# Tuning a minibinder against a DUF4911 protein

The target is a DUF4911 domain-containing protein from unclassified Caudoviricetes.

Target sequence (possibly one domain of the protein): MLEFKIKCVRGRRMYKLFSFLREVLYGRGVISSTVIDWELGEITLSIFAPGEEETLTEEIKQYCEQHSSLTFLS

Starting binder, 89 residues: MENLEEISLKQARKIIKKFPKLAAKISFKNGILTIEIPSSYLAKLPSKEKKKIEELEFDFFKDLAEIGIKKAKVEDGKDTLIFLFKVKN

Folding the sequences together gives this model.
């Protein structure tokens, strides 16, 4: 099981981040838990995706690197 | 502040009525609003309708945050998608 946290300093980017996470996880049969804290500007993602964890991590990390308001926290 | 349970339930029912094919179940217990959607029903929807639901989902999160419900949990399991909102103060 993989867990990580993403910090976001802009509320509008929080919605877009959540949408991106839904698209990445959609249709892959991934068991996941996403905790969204609007007050702290944080999303905590826990995923169980045997065999896909590195790919999913790289996709999410790359998305965060493309947006200055996002900070990927391992 | 008062009637947050009533307000949150009203908002959840309003959205669920737009998508009766989802067979969504709404409950409120111990200060937690729970919305459960069978994954099989979601998988059957055209991609256009899935996008529409996603947009309504974001609007719903925003509406709840504006009334002070600022933390949500989404559990995507094998058979069920579950949304949990801590409503009580």
């Amino acid at each position: 099981m993989l867990e990580f946290k993403i910090k976001c300093v802009r509320g509008r980017r929080m919605y877009k981040l959540f949408s991106f996470l839904r698209e990445v996880l959609y249709g892959r049969g991934v068991i996941s838990s996403t905790v969204i804290d609007w007050e702290l500007g944080e999303i905590t993602l826990s995923i169980f995706a045997p065999g896909e964890e590195e790919t999913l991590t790289e996709e999410i990390k790359q998305y965060c690197e493309q947006h200055s308001s996002l900070t990927f926290l391992s | 502040m008062e009637n947050l349970e009533e307000i949150s339930l009203k908002q959840a029912r309003k959205i669920i009525k737009k998508f009766p094919k989802l067979a969504a179940k709404i409950s409120f217990k111990n200060g937690i609003l729970t919305i459960e959607i069978p994954s099989s029903y979601l998988a059957k929807l055209p991609s256009k309708e899935k996008k529409k639901i996603e947009e309504l989902e974001f609007d719903f999160f925003k509406d709840l945050a504006e009334i002070g419900i600022k933390k949500a949990k989404v559990e995507d399991g094998k058979d069920t998608l579950i949304f949990l909102f801590k409503v009580k103060n």

All structures and binding changes described here are computed, and none has been confirmed by measurement.

## The loop after strand 3

Q: In trial 1, is the G77Y variant predicted to be a stronger binder than the starting design, our first baseline?

A: No, it is predicted to bind about as well. The binder's Gly77 only grazes the target's Ile31, whereas a tyrosine ring rests against it, and the binder's Lys78 now reaches the target's Gly29. Elsewhere, the binder's Glu54 loses its hydrogen bond and packing with the target's Ser19, and its Lys71 leaves the target's Val35. Gains and losses may cancel, and the baseline stays.

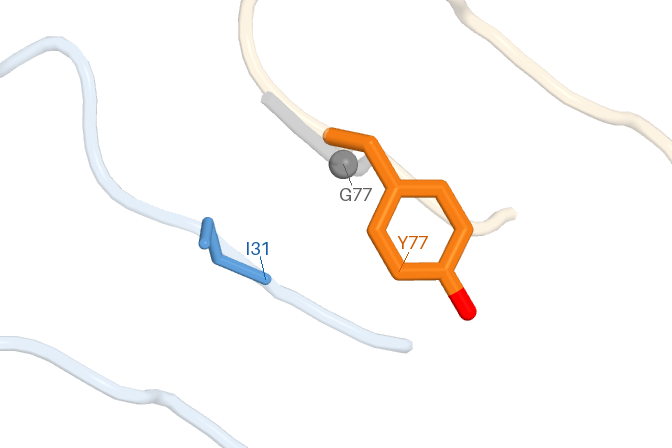
G77Y beside the target's Ile31, with the old side chain in gray, the new one in orange and target residues in blue. In every panel, a dashed line is a polar contact in that particular model; the description keeps to bonds found in a majority of the models.

## Helix 3 and the target's Tyr15

Q: For trial 2, how does the variant with S47K and F58L bind in the model, compared with the baseline?

A: It is predicted to bind more tightly, and both swaps are carried forward. Both lie in the binder's helix 3, where position 47 has no lasting target contact as serine or lysine. The binder's Phe58 leans on the target's Tyr15, while Leu58 touches both Tyr15 and Phe18. A smaller, branched side chain may fit these rings better, though neither swap is tried alone. The gain comes even though the same Ser19 and Val35 contacts disappear as in trial 1.

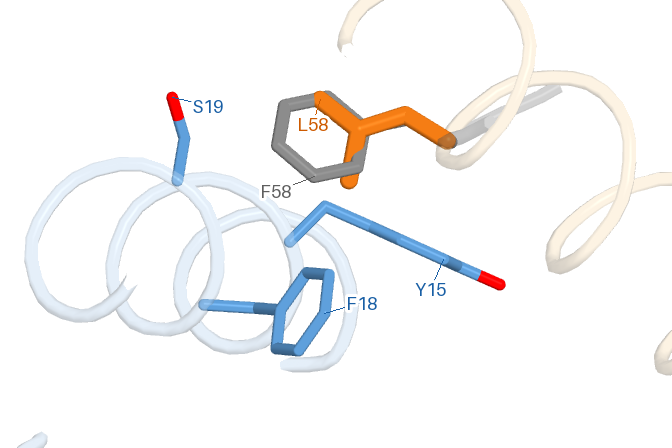
F58L with the target's Tyr15, Phe18 and Ser19.

Q: In trial 3, are L58F and K62E expected to undermine what the baseline does well?

A: Yes, predicted binding weakens, and the baseline stays. Restoring the binder's Phe58 keeps the contact with the target's Tyr15 but gives up Phe18. One helical turn along, the binder's Lys62 also lies against Tyr15, and Glu62 fails to hold that contact. Lysine's long hydrocarbon stem may suit an aromatic ring better than a shorter, acidic side chain does. Either swap could account for the loss.

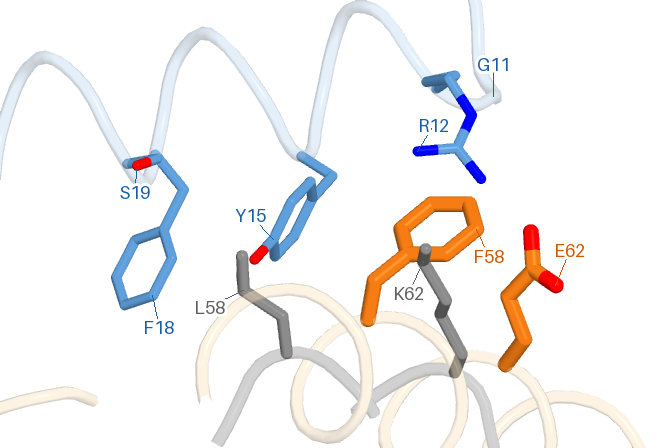
L58F and K62E near the target's Tyr15, Phe18 and Ser19.

Q: Say we put K62E and A65R into the binder for trial 4. Is the prediction a gain, a loss or no real change?

A: A predicted loss, so neither is kept. This time the binder's Glu62 hydrogen-bonds to the target's Tyr15, replacing the lysine's packing. Further along helix 3, Ala65 only brushes Tyr15, while the much longer Arg65 reaches the target's Trp38. These contacts look reasonable and do not readily explain the drop.

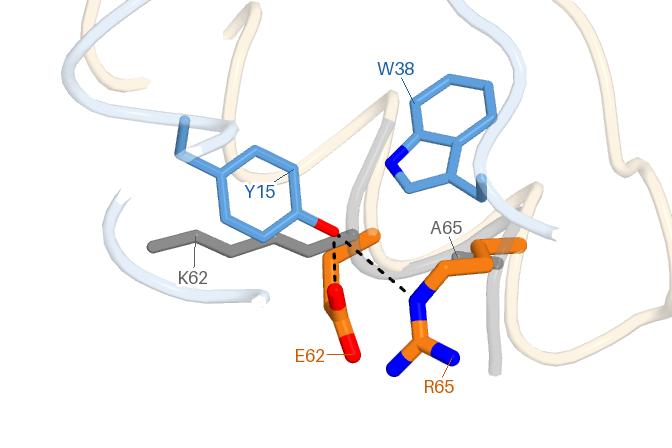
A65R and K62E with the target's Tyr15 and Trp38.

Q: Do K62E and I69A, in trial 5, improve the modelled fit at the interface?

A: No, predicted binding worsens sharply, and both are dropped. The binder's Glu62 here stays against the target's Tyr15. In the loop after helix 3, Ile69 has no steady target contact, but Ala69 touches the target's Trp38, which the binder's Phe61 no longer does. The binder also gains contacts from Ala43 to the target's Tyr26 and from Ala65 to Arg10, plus a salt bridge from Lys70 to Glu39. The isoleucine may support the binder's own fold near Phe61, although its role cannot be separated from K62E.

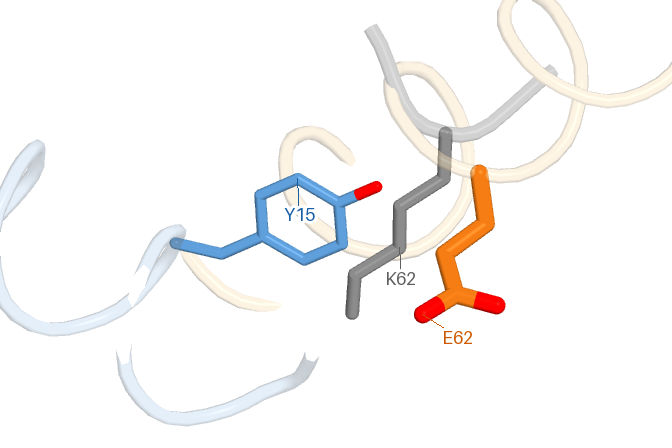
K62E next to the target's Tyr15.

## Helix 3 and the target's Arg22

Q: In trial 6, is the E57D variant predicted to be a stronger binder?

A: No, it is predicted to be far weaker, and it is discarded. The binder's Glu57, in helix 3, lies along the target's Arg22 and forms a salt bridge with it. With aspartate, the binder has no reliable placement on the target, so there are no new contacts to read. The charge is the same but the side chain is one carbon shorter, which suggests that reach matters here.

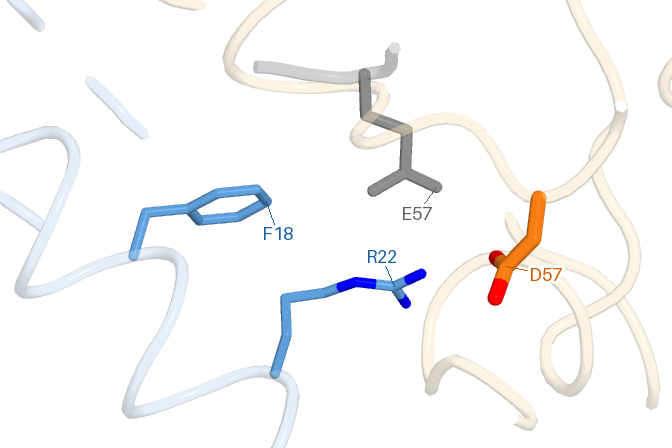
E57D near the target's Phe18 and Arg22, with the variant laid onto the earlier design's pose.

Q: For trial 7, how does the variant with K50E and E57S compare with the baseline in predicted binding?

A: It is predicted to bind much more weakly, and the baseline stays. The binder's Ser57, small and neutral, loses the salt bridge and packing with the target's Arg22. The binder shifts, and its helix 3 position 50, previously without steady contact, meets the target's Tyr15 as glutamate.

The binder's Phe61 leaves the target's Phe18, and its Lys62 leaves Tyr15. New contacts with the target's Ile36, Trp38 and Glu39 apparently do not compensate, nor does separating the binder's Glu54 from the target's like-charged Glu23. Losing the salt bridge is a plausible cause, but K50E may contribute.

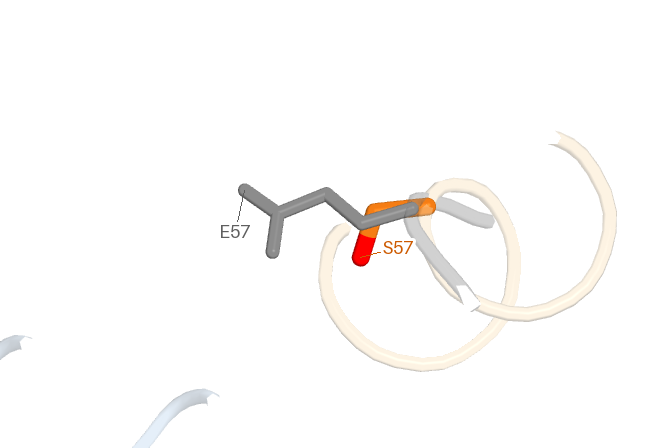
E57S, with the old binder laid onto the new pose and no target residue close enough to draw.

Q: In trial 8, are E57R and E75M expected to undermine the baseline's hold on the target?

A: Yes, predicted binding falls steeply, and neither is kept. The binder's Arg57 replaces the acidic partner of the target's Arg22 with another positive charge, which would be expected to repel it. In the binder's strand 3, Glu75 only skims the target's Ser32 and Ser33. The variant cannot be placed with confidence, so the methionine's part is unknown.

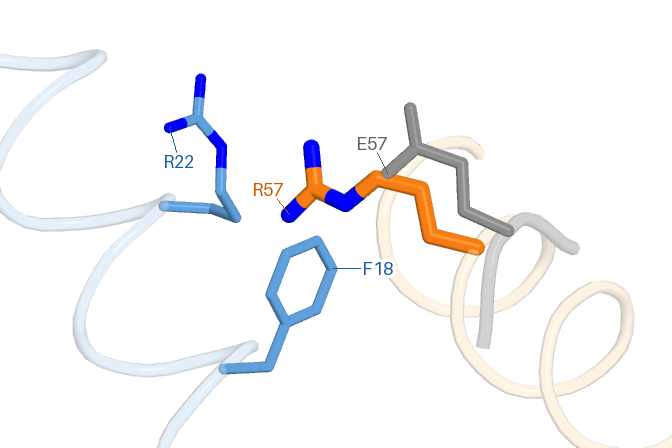
E57R with the target's Phe18 and Arg22.

## Strand 4 and the rim of the interface

Q: Say we make K86R in trial 9. Does the model show a gain, a loss or no real change in binding?

A: A predicted gain, and the swap joins the baseline. Position 86 sits in the binder's strand 4, and neither lysine nor arginine makes steady contact with the target. Both are positively charged. The effect may be indirect, but the contacts do not explain it.

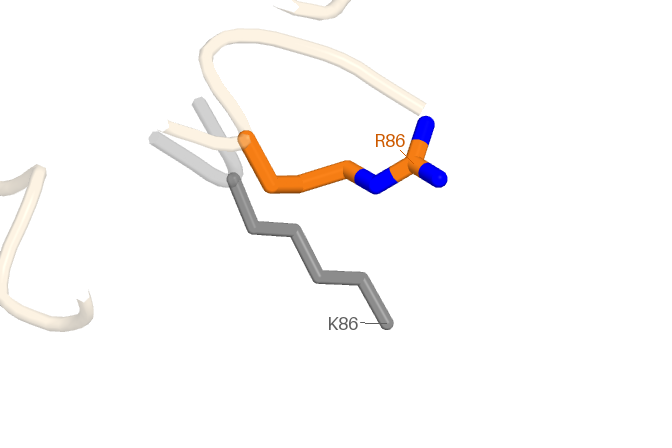
K86R, with no target residue close enough to draw.

## The helices and their connecting loop

Q: Does E57D, applied to this baseline in trial 10, improve the modelled fit?

A: No, predicted binding is much worse, and the swap is dropped. As in trial 6, the binder gives up Glu57, with its packing and salt bridge to the target's Arg22, and no trustworthy pose emerges. The repeat supports the idea that a negative charge alone is not enough.

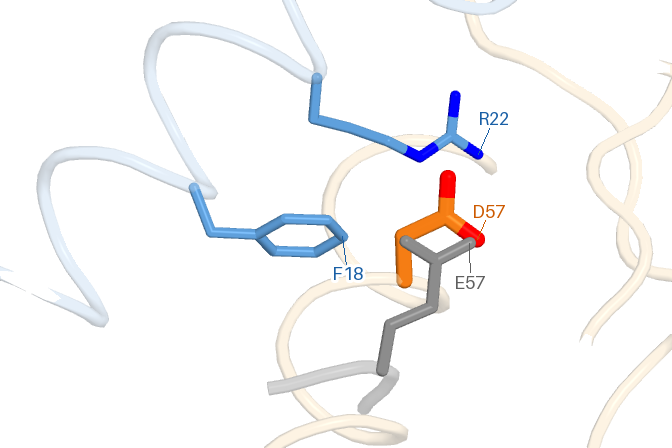
E57D laid onto the earlier design's pose, beside the target's Phe18 and Arg22.

Q: In trial 11, is the P46I variant predicted to be a stronger binder?

A: No, it is predicted to be much weaker, so the proline stays. The binder's Pro46 sits in the loop leading into helix 3 and has no steady target contact, yet with isoleucine the complex has no dependable pose. Proline restricts the backbone and may help position the helix, though the contacts cannot show this.

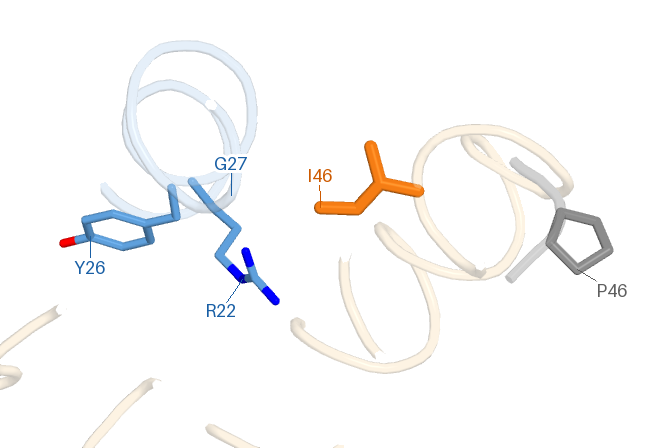
P46I near the target's Arg22, Tyr26 and Gly27, with the variant laid onto the earlier design's pose.

Q: For trial 12, how does the variant with K62E and F83Y bind in the model, relative to the baseline?

A: It is predicted to bind more weakly, and it is set aside. The binder's Glu62 loses the lysine's contact with the target's Tyr15. In strand 4, Phe83 has no steady contact in this baseline, and Tyr83 only just reaches the target's Arg22. The target's Phe18 gains the binder's Glu57 as a neighbour but loses Leu58. Thinner hydrophobic cover on the target's rings may be the cost, though neither swap is isolated.

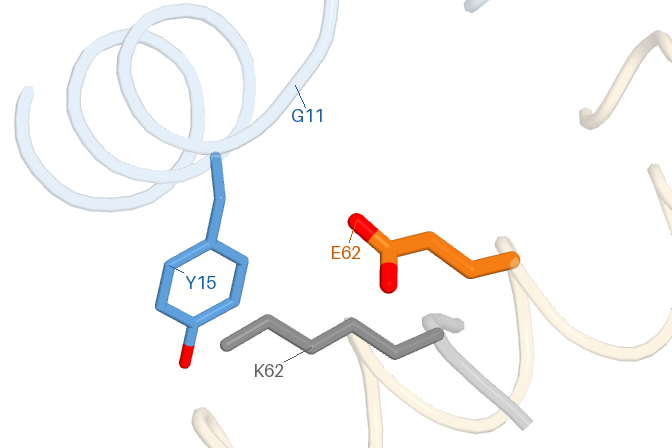
K62E with the target's Gly11 and Tyr15.

Q: In trial 13, is A65R expected to undermine what the baseline does well?

A: Yes, predicted binding drops, and the alanine stays. Where the binder's Ala65 hardly meets the target's Tyr15, Arg65 hydrogen-bonds to it and lies against Trp38. However, the binder's Leu58 leaves the target's Phe18, and its Lys78 leaves Ile31. A bulky side chain here may nudge the binder away from hydrophobic contacts worth more than the new ones, which would also fit trial 4.

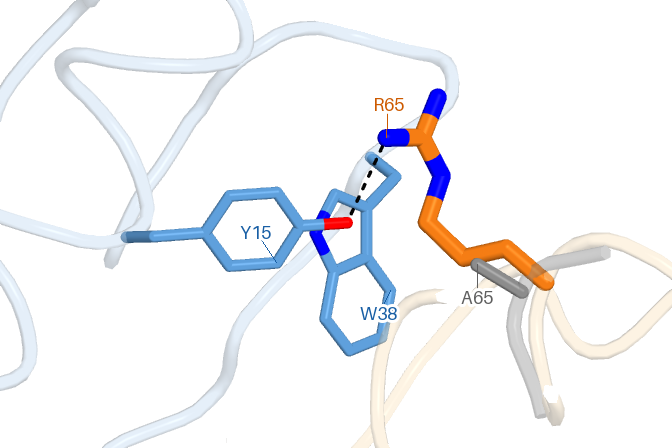
A65R with the target's Tyr15 and Trp38.

## Helix 2, strand 3 and the aromatic patch

Q: Say we introduce L42Y and K73Y in trial 14. Is the prediction a gain, a loss or no real change?

A: A predicted gain, and both swaps enter the baseline. In the binder's helix 2, Leu42 has no steady target contact, while Tyr42 rests against the target's Arg22. Aromatic rings pair well with arginine's flat, charged tip. In strand 3, Tyr73 keeps the lysine's contact with the target's Val35, perhaps offering it a better hydrophobic surface.

The binder's Glu54 also regains its hydrogen bond and packing with the target's Ser19, and its Val74 trades contact with Phe18 for Thr34. Either tyrosine, or both, could supply the gain.

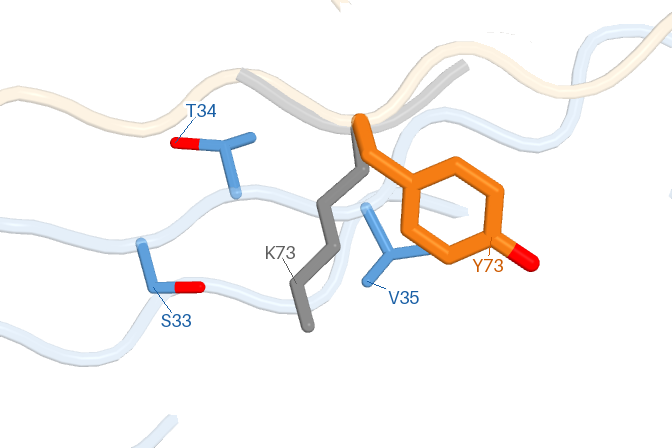
K73Y alongside the target's Ser33, Thr34 and Val35.

Q: Do I53W and F61L, in trial 15, improve the modelled complementarity?

A: No, predicted binding worsens greatly, and both helix 3 swaps are dropped. The binder's Ile53 lightly touches the target's Arg22, but Trp53 finds no steady contact. The binder's Phe61 lies against the target's Phe18 and Trp38, while Leu61 meets Tyr15, Phe18 and Ile36, leaving Trp38 to the binder's Leu64, Ala65 and Ala72.

The target's Arg22 loses both Tyr42 and its salt bridge to Glu57, and its Ser19 loses packing with Glu54. The bulky tryptophan may disturb this area, but the leucine could share the blame.

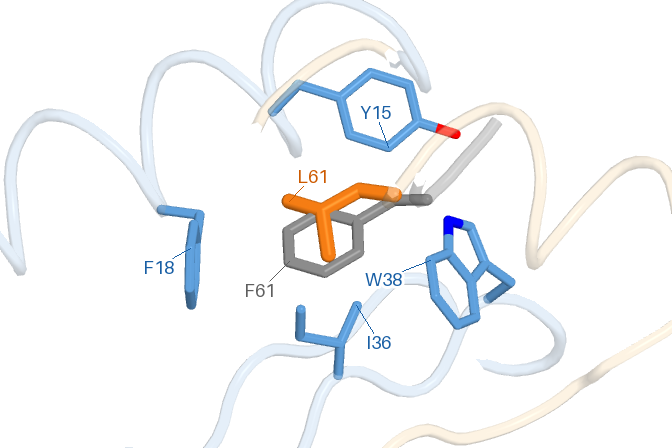
F61L among the target's Tyr15, Phe18, Ile36 and Trp38.

Q: In trial 16, is the variant with E57D and F61L predicted to be a stronger binder?

A: No, it is predicted to be weaker, and the baseline stays. The binder's Asp57 makes no steady contact, so the salt bridge to the target's Arg22 is gone. Leu61 keeps the phenylalanine's partners, the target's Phe18 and Trp38, and adds Tyr15.

The pose shifts, bringing the binder's Tyr41 against the target's Ser19 and Arg22, and its Leu64 against Trp38. The binder's Glu54, Leu58 and Val74 lose packing with the target's Ser19, Phe18 and Tyr26, respectively. The drop is milder than with E57D alone, but the baseline differs too, so the leucine cannot be credited.

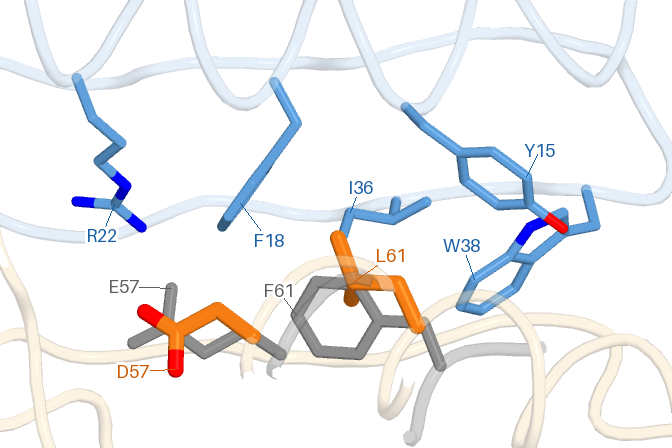
F61L and E57D with the target's Tyr15, Phe18, Arg22 and Trp38.

Q: For trial 17, how does the variant with Y42I and E66K compare with the baseline in predicted binding?

A: It is predicted to bind far more weakly, and neither swap is kept. The binder's Ile42 touches the target's Tyr26 in place of Arg22, while position 66, in helix 3, has no steady contact with either side chain. The binder's Val74 moves from Tyr26 to Phe18 and its Ala72 meets Trp38, but Leu58 leaves Phe18 and Glu54 loses packing with Ser19. This fits a useful role for the ring at position 42, although the charge reversal at 66 may also matter.

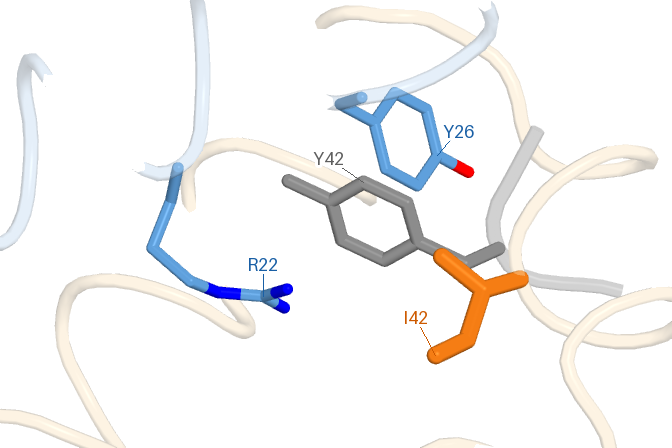
Y42I with the target's Arg22 and Tyr26.

## What this target wants from a binder

The best design comes from trial 14 and carries L42Y, S47K, F58L, K73Y and K86R. It is predicted to bind far better than the start, with a confidently modelled interface.

Final binder: MENLEEISLKQARKIIKKFPKLAAKISFKNGILTIEIPSSYYAKLPKKEKKKIEELELDFFKDLAEIGIKKAYVEDGKDTLIFLFRVKN

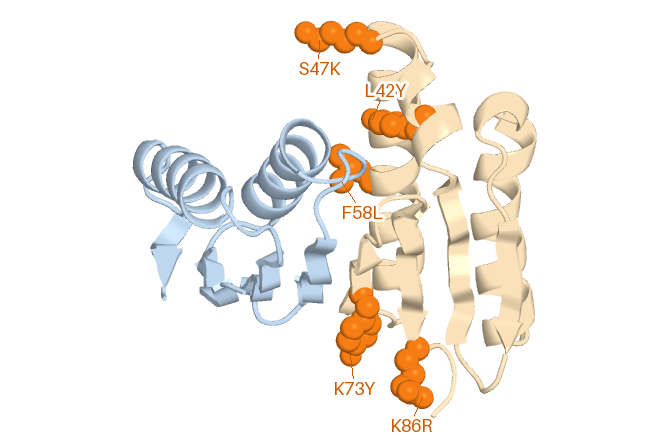
The final complex, with the target in pale blue, the binder in pale orange and side chains that differ from the start as orange spheres.

The predictions favor a binder that holds the target's Arg22 with a full-length acid, Glu57, and probably a ring, Tyr42. For the target's aromatic patch of Tyr15, Phe18 and Trp38, they favor hydrophobic cover from the binder's Leu58, Phe61 and the stem of Lys62, with Ala65 left small.

The binder's strand 3 and its adjoining loop pair with the target's strand. Lys70, Ala72, Val74 and Asp76 make backbone hydrogen bonds to the target's Trp38, Ile36, Thr34 and Ser32, in both the starting and final models. The binder's Tyr73 covers the target's Val35, and its Leu81 and Phe83 add hydrophobic contact around Arg22, Tyr26 and Phe18.

The predictions argue against shortening Glu57, enlarging Ala65 to arginine or replacing Pro46 with isoleucine. Variants that neutralize or reverse Glu57, or carry K62E or F61L, also lose, though always alongside another swap. Added contacts alone do not make a better design in these models, especially when the hold on the target's Arg22 or Phe18 loosens.